Biochemist: How does a binder cover a largely helical surface where greasy leucines and aromatic rings lie among charged lysines and glutamates? That is the problem this HTH lysR-type domain-containing protein poses for a nanobody.

The target is: MDMKWIETFLVAAKYENFRKTSELLFLSQPTVTAHIKHLEQELGASFFKRSGRHVYLTEAGRRFVPHAEKLAESYYDGVQTLESFKQGFQRKITVAVAPYILLQLFCQDFLALFYIDILKSKL

The starting nanobody is: EVQLVESGGGLVEAGGSLRLSCVASGLVSSINILAWFRQVPGQEREFVSHIIIIINKAYYADSVKGRFTISRDNAKNAMYLQMNELKPDDTAVYYCAAEARGIGLGIAPEDYDFWGQGTQVTVSS

Co-folded model of the target and the binder:
Amino acid sequence: MDMKWIETFLVAAKYENFRKTSELLFLSQPTVTAHIKHLEQELGASFFKRSGRHVYLTEAGRRFVPHAEKLAESYYDGVQTLESFKQGFQRKITVAVAPYILLQLFCQDFLALFYIDILKSKL
Amino acid sequence: EVQLVESGGGLVEAGGSLRLSCVASGLVSSINILAWFRQVPGQEREFVSHIIIIINKAYYADSVKGRFTISRDNAKNAMYLQMNELKPDDTAVYYCAAEARGIGLGIAPEDYDFWGQGTQVTVSS
Repeated sequence: MDMKWIETFLVAAKYENFRKTSELLFLSQPTVTAHIKHLEQELGASFFKRSGRHVYLTEAGRRFVPHAEKLAESYYDGVQTLESFKQGFQRKITVAVAPYILLQLFCQDFLALFYIDILKSKL
Repeated sequence: EVQLVESGGGLVEAGGSLRLSCVASGLVSSINILAWFRQVPGQEREFVSHIIIIINKAYYADSVKGRFTISRDNAKNAMYLQMNELKPDDTAVYYCAAEARGIGLGIAPEDYDFWGQGTQVTVSS
């Protein structure tokens, strides 16, 4: 499951227009079609049908919309949680290398960070 | 219906930063897309960025990608445009726009139903 397929589905369900969907998401129309096809294949349901020149959301598609919305929201919240965690981790590393006492750290990556912070701490 | 008010424009030196604000009021629950456009006198309005509300995801014109960032504050019904590494070519009137009716393409000015008054951004060399 690729979250890009869920995002494409939600916009396509809103506008019922693959051309508009492709332009809003800065994707090609073949890419939009492929995302919907991959999602339909994985979930075993057809979410869109073509009638004449128009694309319409099916009953299965209409029923899936609220679930797709929850998936997208939960994914975004998870990403934001990780970004907050990464920022806290970087601050801890910066504070930990400030005392320079030390016991020099033996990891190459850690030695690089330590050396950089000594250079930044020069007056 | 929907009213949009921009603020935060001004004069800044090249390489500097500004943060624009757009506060929405009225029937804000009807908004599907919030966007920034800009206009240089004698030219048509140019797409800068938009955020698609249902997926909470932002997209940017190539000319500003990596330098400009949209964010939202849902409690204040506000959208922000953080503009970093500003260039003289970024000088323009910046407009906030909202799409609520699902008409048109969404990256052209005619696709947007509601517009703010605009805020001037001037980047000196």

Structural biologist: All structures and binding changes here are computed, with nothing measured at the bench. Numbering runs sequentially along each chain, without an antibody scheme. Each trial is compared with the baseline, the best design so far.

Biochemist: What happens to binding when the nanobody carries E99Y in CDR3?

Structural biologist: It probably deteriorates sharply. E99 hydrogen-bonds to target Y15 and forms a salt bridge with target K20, whereas the variant has no reliable placement. A bulky, neutral ring seems a poor substitute for that acid.

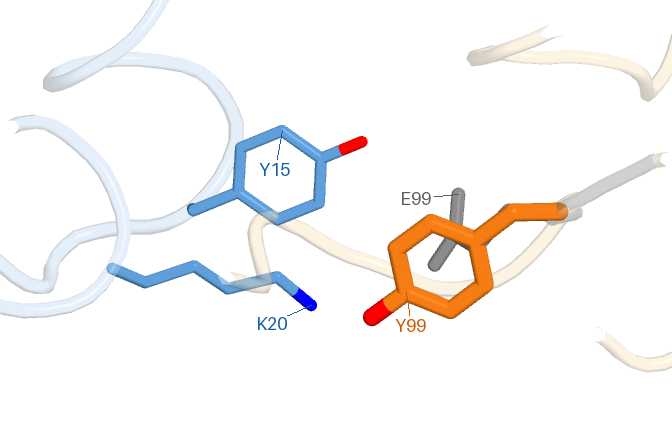
E99Y overlaid on the earlier pose, with the old side chain gray, the new one orange, and target Y15 and K20 blue. Each close-up shows one of several predicted models, with close polar atoms joined by dashes; the text goes by what most predictions agree on, which may be fewer bonds.

Biochemist: How does I55V in CDR2 affect affinity?

Structural biologist: Predicted affinity decreases. Valine keeps isoleucine's contacts with target E7, L10 and V11, and adds a backbone hydrogen bond to target Y76. However, binder I33 and H50 lose interactions with target L24, and framework F47 leaves target F26. The shorter side chain may change how the nanobody sits.

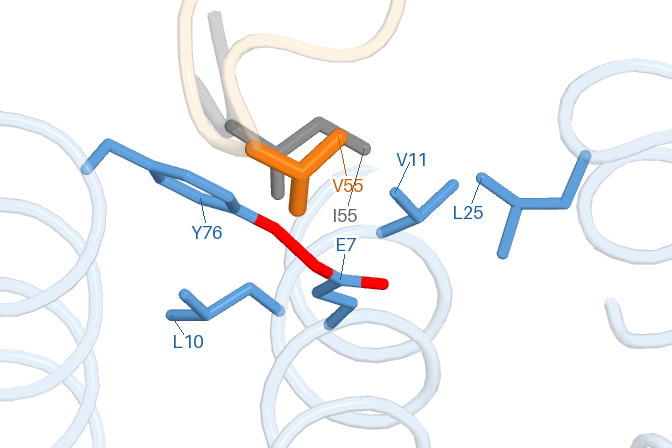
I55V with target E7, L10, V11, L25 and Y76.

Biochemist: True or false: combining I33K, H50S and I55A gives looser binding than the baseline.

Structural biologist: True, much looser by prediction. Originally, I33 in CDR1 and H50 in CDR2 rest against target L24, H50 hydrogen-bonds to its backbone, and I55 covers target E7, L10 and V11. The variant cannot be placed confidently. Lost nonpolar packing is a plausible cause, but no single swap can be blamed.

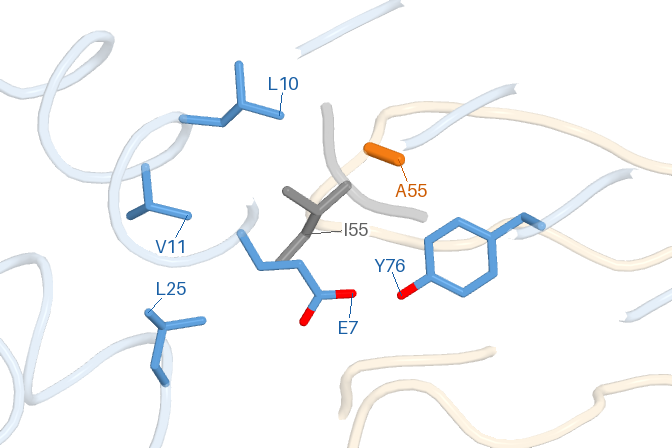
I55A with target E7, L10, V11, L25 and Y76.

Biochemist: What does N56Y in CDR2 do to binding?

Structural biologist: Binding probably improves, making this the new baseline. Asparagine touches only Y76 on the target, while tyrosine reaches A72 and E73 too. Binder I54 also gains contact with target V11 and K14. The broad ring appears to cover more of the helix face.

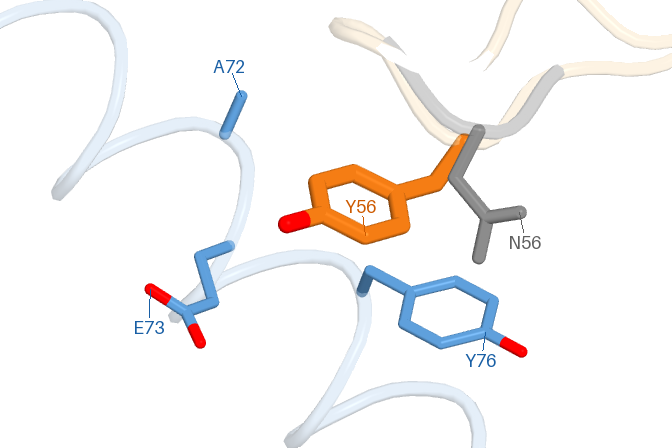
N56Y with target A72, E73 and Y76.

Biochemist: Evaluate the effect of L105G, in CDR3, on affinity.

Structural biologist: Modelled affinity increases, and the swap is kept. In the baseline, leucine only grazes target N17, K20 and E23. Glycine hydrogen-bonds through its backbone to target K20, and binder D111 gains a salt bridge to that lysine. Binder G104 loses its own bond there, and I54 loses contact with target K14. Removing a poorly used side chain may let the loop settle around the lysine.

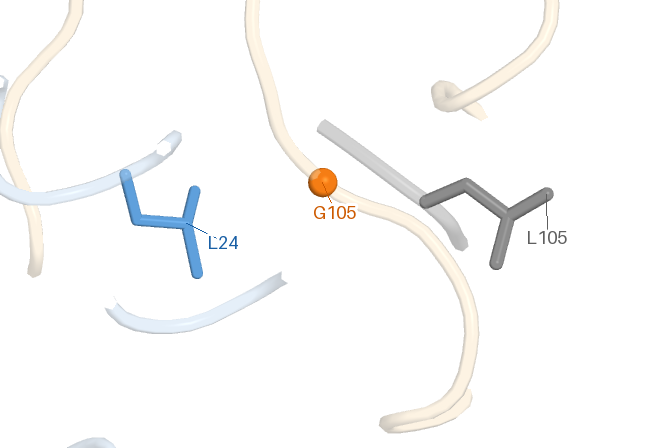
L105G near target L24, with the old binder overlaid on the new pose.

Biochemist: True or false: Y56W binds less tightly than the baseline.

Structural biologist: True, as computed. Tryptophan keeps target Y76 but gives up A72 and E73, and binder G105 loses its bond to target K20. Ring shape seems to matter more than sheer size.

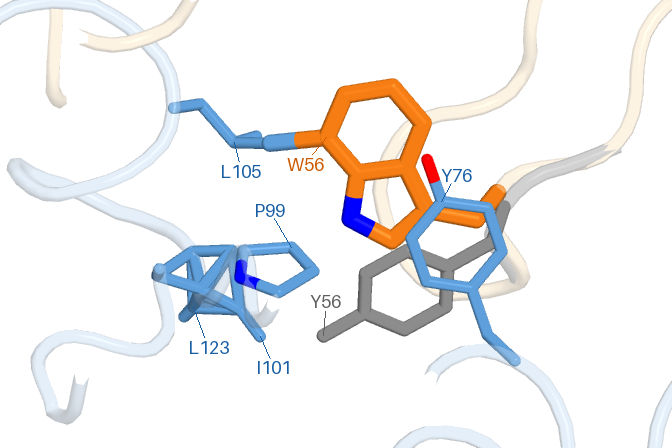
Y56W with target Y76, P99, I101, L105 and L123, the old binder overlaid on the new pose.

Biochemist: What happens with Y59F, E99D and I107P together?

Structural biologist: Binding probably improves, and all three enter the baseline. In CDR2, F59 lies against target L25 and F26 as tyrosine did. In CDR3, D99 keeps the bond to target Y15, while P107 trades isoleucine's packing against target F26 for a glancing touch on E23. Binder G104 gains a backbone bond to target Y15, and K57 loses packing against target E7. The credit cannot be divided among the swaps.

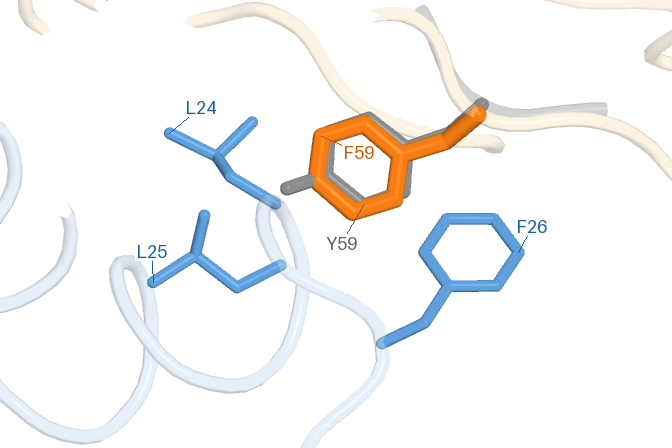
Y59F with target L24, L25 and F26.

Biochemist: How does G106T in CDR3 affect affinity?

Structural biologist: Expected affinity decreases. Glycine merely brushes target L24, whereas threonine presses against K20, E23 and L24, and binder P107 reaches target F26. Yet binder G105 loses its bond to target K20, suggesting that the added packing disturbs a useful loop shape.

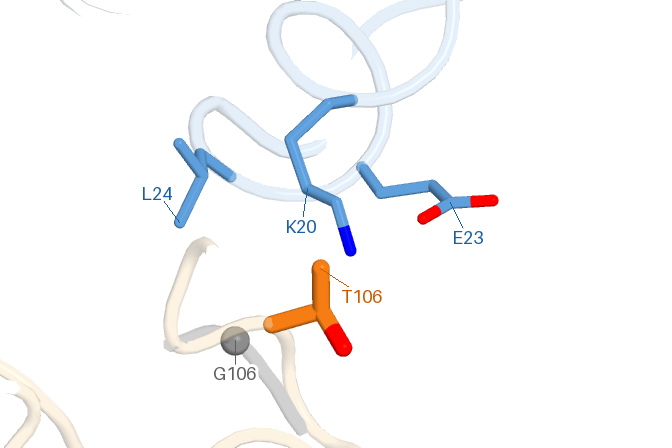
G106T with target K20, E23 and L24.

Biochemist: True or false: G104F, in the same loop, weakens binding.

Structural biologist: True, and the predicted loss is large. Both residues make the backbone bond to target Y15, and binder D111 even loses its close approach to the like-charged target E23. The contacts do not explain this result.

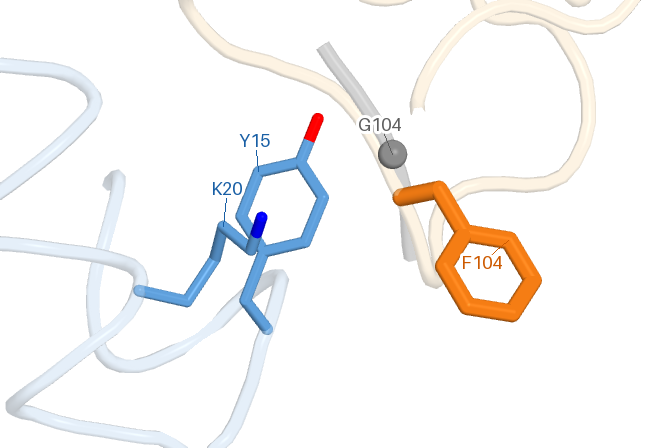
G104F with target Y15 and K20.

Biochemist: What happens when the binder carries I33V, Y56N and P107I?

Structural biologist: Binding probably deteriorates. V33 only skims target Y15 and L24, where isoleucine sat against L24. N56 loses target A72 and E73 and scarcely reaches Y76. Binder I107 regains target F26 and K57 regains packing against target E7, but the backbone bonds from binder G104 and G105 disappear. The losses apparently outweigh the gains, though each swap's share is unclear.

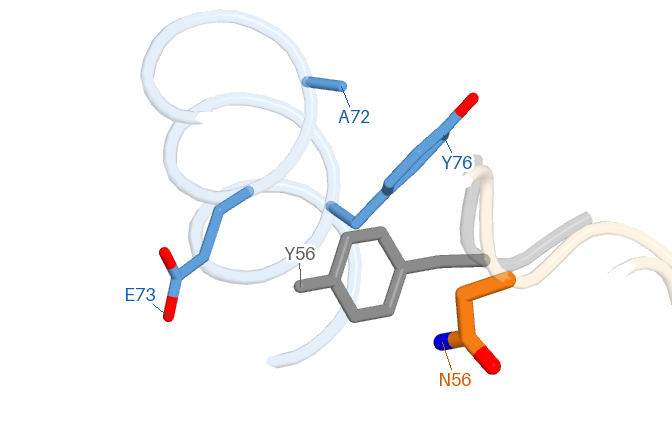
Y56N with target A72, E73 and Y76.

Biochemist: Evaluate I55P, Y56R and F59Y together.

Structural biologist: Computed affinity decreases steeply. P55 keeps target E7, L10 and V11 and adds Y76. R56 loses target A72, retains Y76 and forms salt bridges with E73 and D77. Y59 still meets target L25 and F26. Binder K57 regains packing against target E7, but I54 loses target L10 and G104 its bond to target Y15. New salt bridges evidently do not rescue this combination.

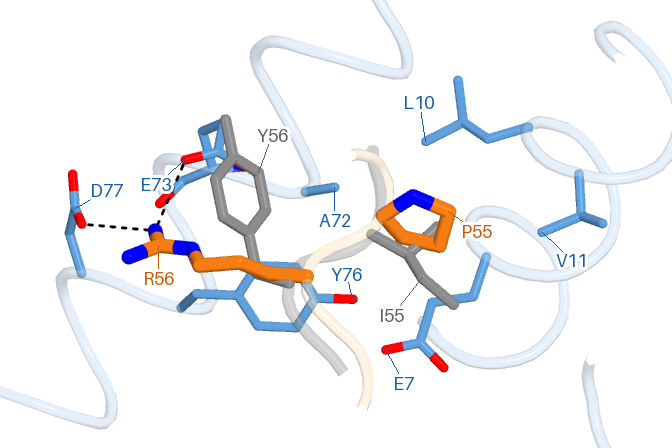
I55P and Y56R with target E7, L10, V11, A72, E73, Y76 and D77.

Biochemist: True or false: Y56D binds less tightly than the baseline.

Structural biologist: True, by prediction. Tyrosine spans target A72, E73 and Y76, but aspartate makes no lasting contact, and binder G104 loses its bond to target Y15. Aspartate is probably too short, and target E73 may repel it.

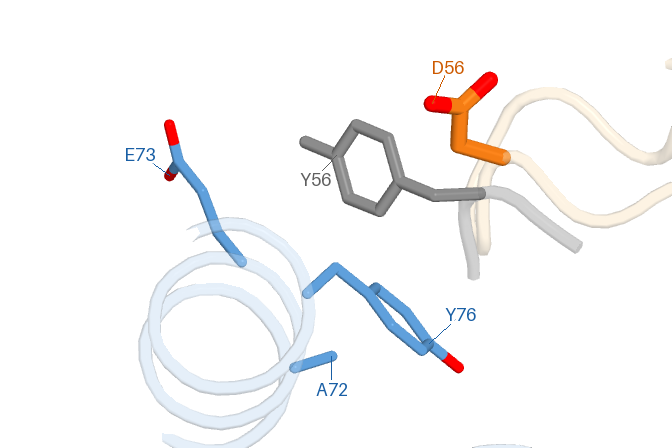
Y56D with target A72, E73 and Y76.

Biochemist: What does F59R do to binding?

Structural biologist: It probably deteriorates greatly. Arginine keeps target F26 but loses L25. Binder F47 also leaves target F26, and H50 loses both its packing and its hydrogen bond with target L24. A charge seems to unsettle this whole hydrophobic patch.

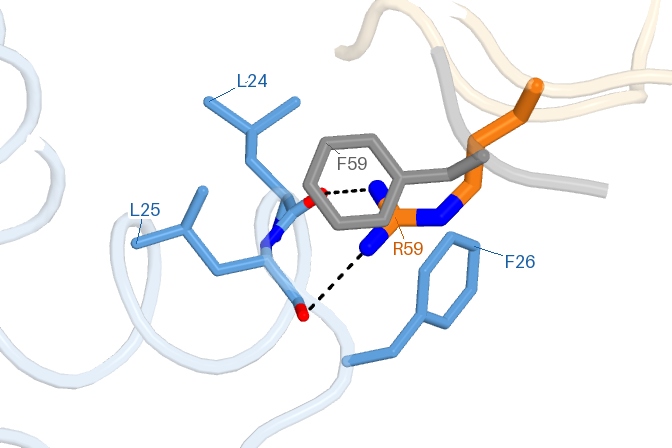
F59R with target L24, L25 and F26.

Biochemist: How do H50P, G102L and P107L together affect affinity?

Structural biologist: Predicted affinity falls sharply, and no dependable complex emerges. In the baseline, H50 holds target L24, while in CDR3 G102 lightly touches target K14 and Y15, and P107 target E23. Proline cannot supply histidine's hydrogen bond and might distort the backbone, but either leucine could also contribute.

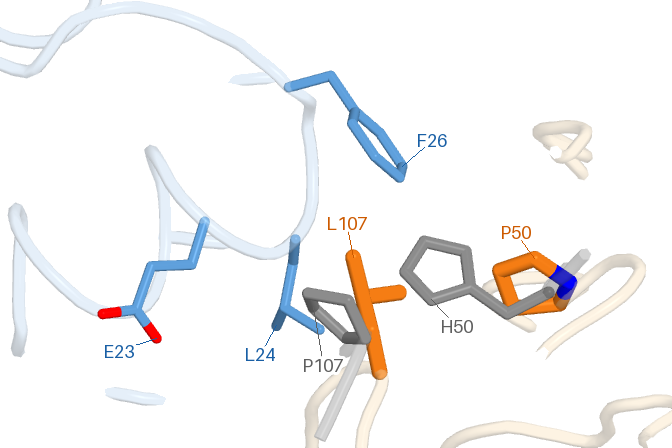
H50P and P107L with target E23, L24 and F26.

Biochemist: True or false: F59K loosens binding.

Structural biologist: True, and the expected drop is large. Phenylalanine covers target L25 and F26, while the lysine variant finds no convincing position. As with arginine, a flexible, charged chain probably suits these greasy neighbours poorly.

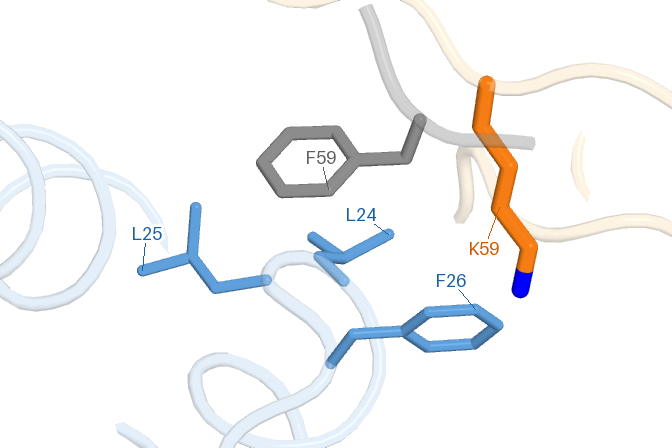
F59K with target L24, L25 and F26.

Biochemist: What happens to binding with I55L?

Structural biologist: It probably deteriorates. Leucine still touches target E7, L10 and V11, but binder Y56 loses target A72. Taken with valine, this suggests that isoleucine's length and branching both help position other residues.

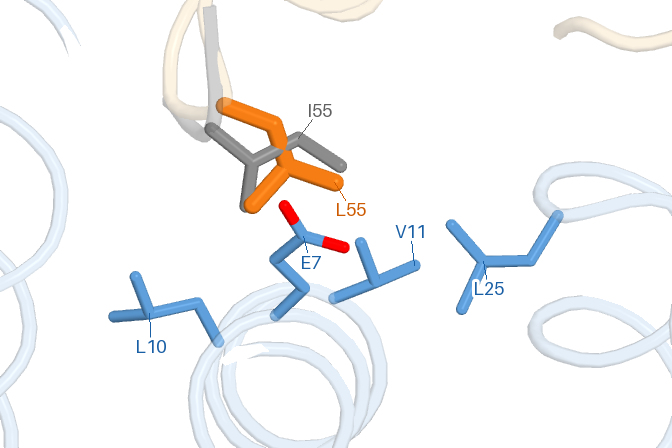
I55L with target E7, L10, V11 and L25.

Biochemist: Which design comes out best overall?

Structural biologist: The one carrying N56Y, Y59F, E99D, L105G and I107P. It is predicted to bind far better than the start, with a confidently modelled interface.

Its sequence is: EVQLVESGGGLVEAGGSLRLSCVASGLVSSINILAWFRQVPGQEREFVSHIIIIIYKAFYADSVKGRFTISRDNAKNAMYLQMNELKPDDTAVYYCAADARGIGGGPAPEDYDFWGQGTQVTVSS

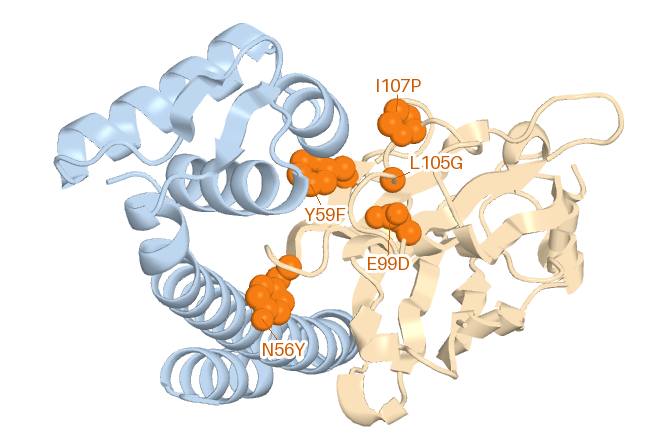
The final complex, with the target pale blue, the binder pale orange and side chains that differ from the start as orange spheres.

Biochemist: So what does this target want from a binder?

Structural biologist: The predictions favor closely fitted packing from CDR2: isoleucine at 55 against target E7, L10 and V11, tyrosine at 56 across target A72, E73 and Y76, and an uncharged aromatic at 59 against target L25 and F26. Binder I33, H50 and I52 surround target L24, and F47 meets target F26.

For the polar residues, they favor an acid at binder 99 facing target Y15, and glycines at 104 to 106, in a loop whose backbone bonds to target Y15 and K20. Binder N32, K57 and D111 pair with target K14, E7 and K20 respectively.

They disfavor positive charge at binder 59, bulky rings at 99 or 104, threonine at 106, and even close substitutes at 55 and 56. Extra contacts seem to help little when they displace the packing and hydrogen bonds already in place.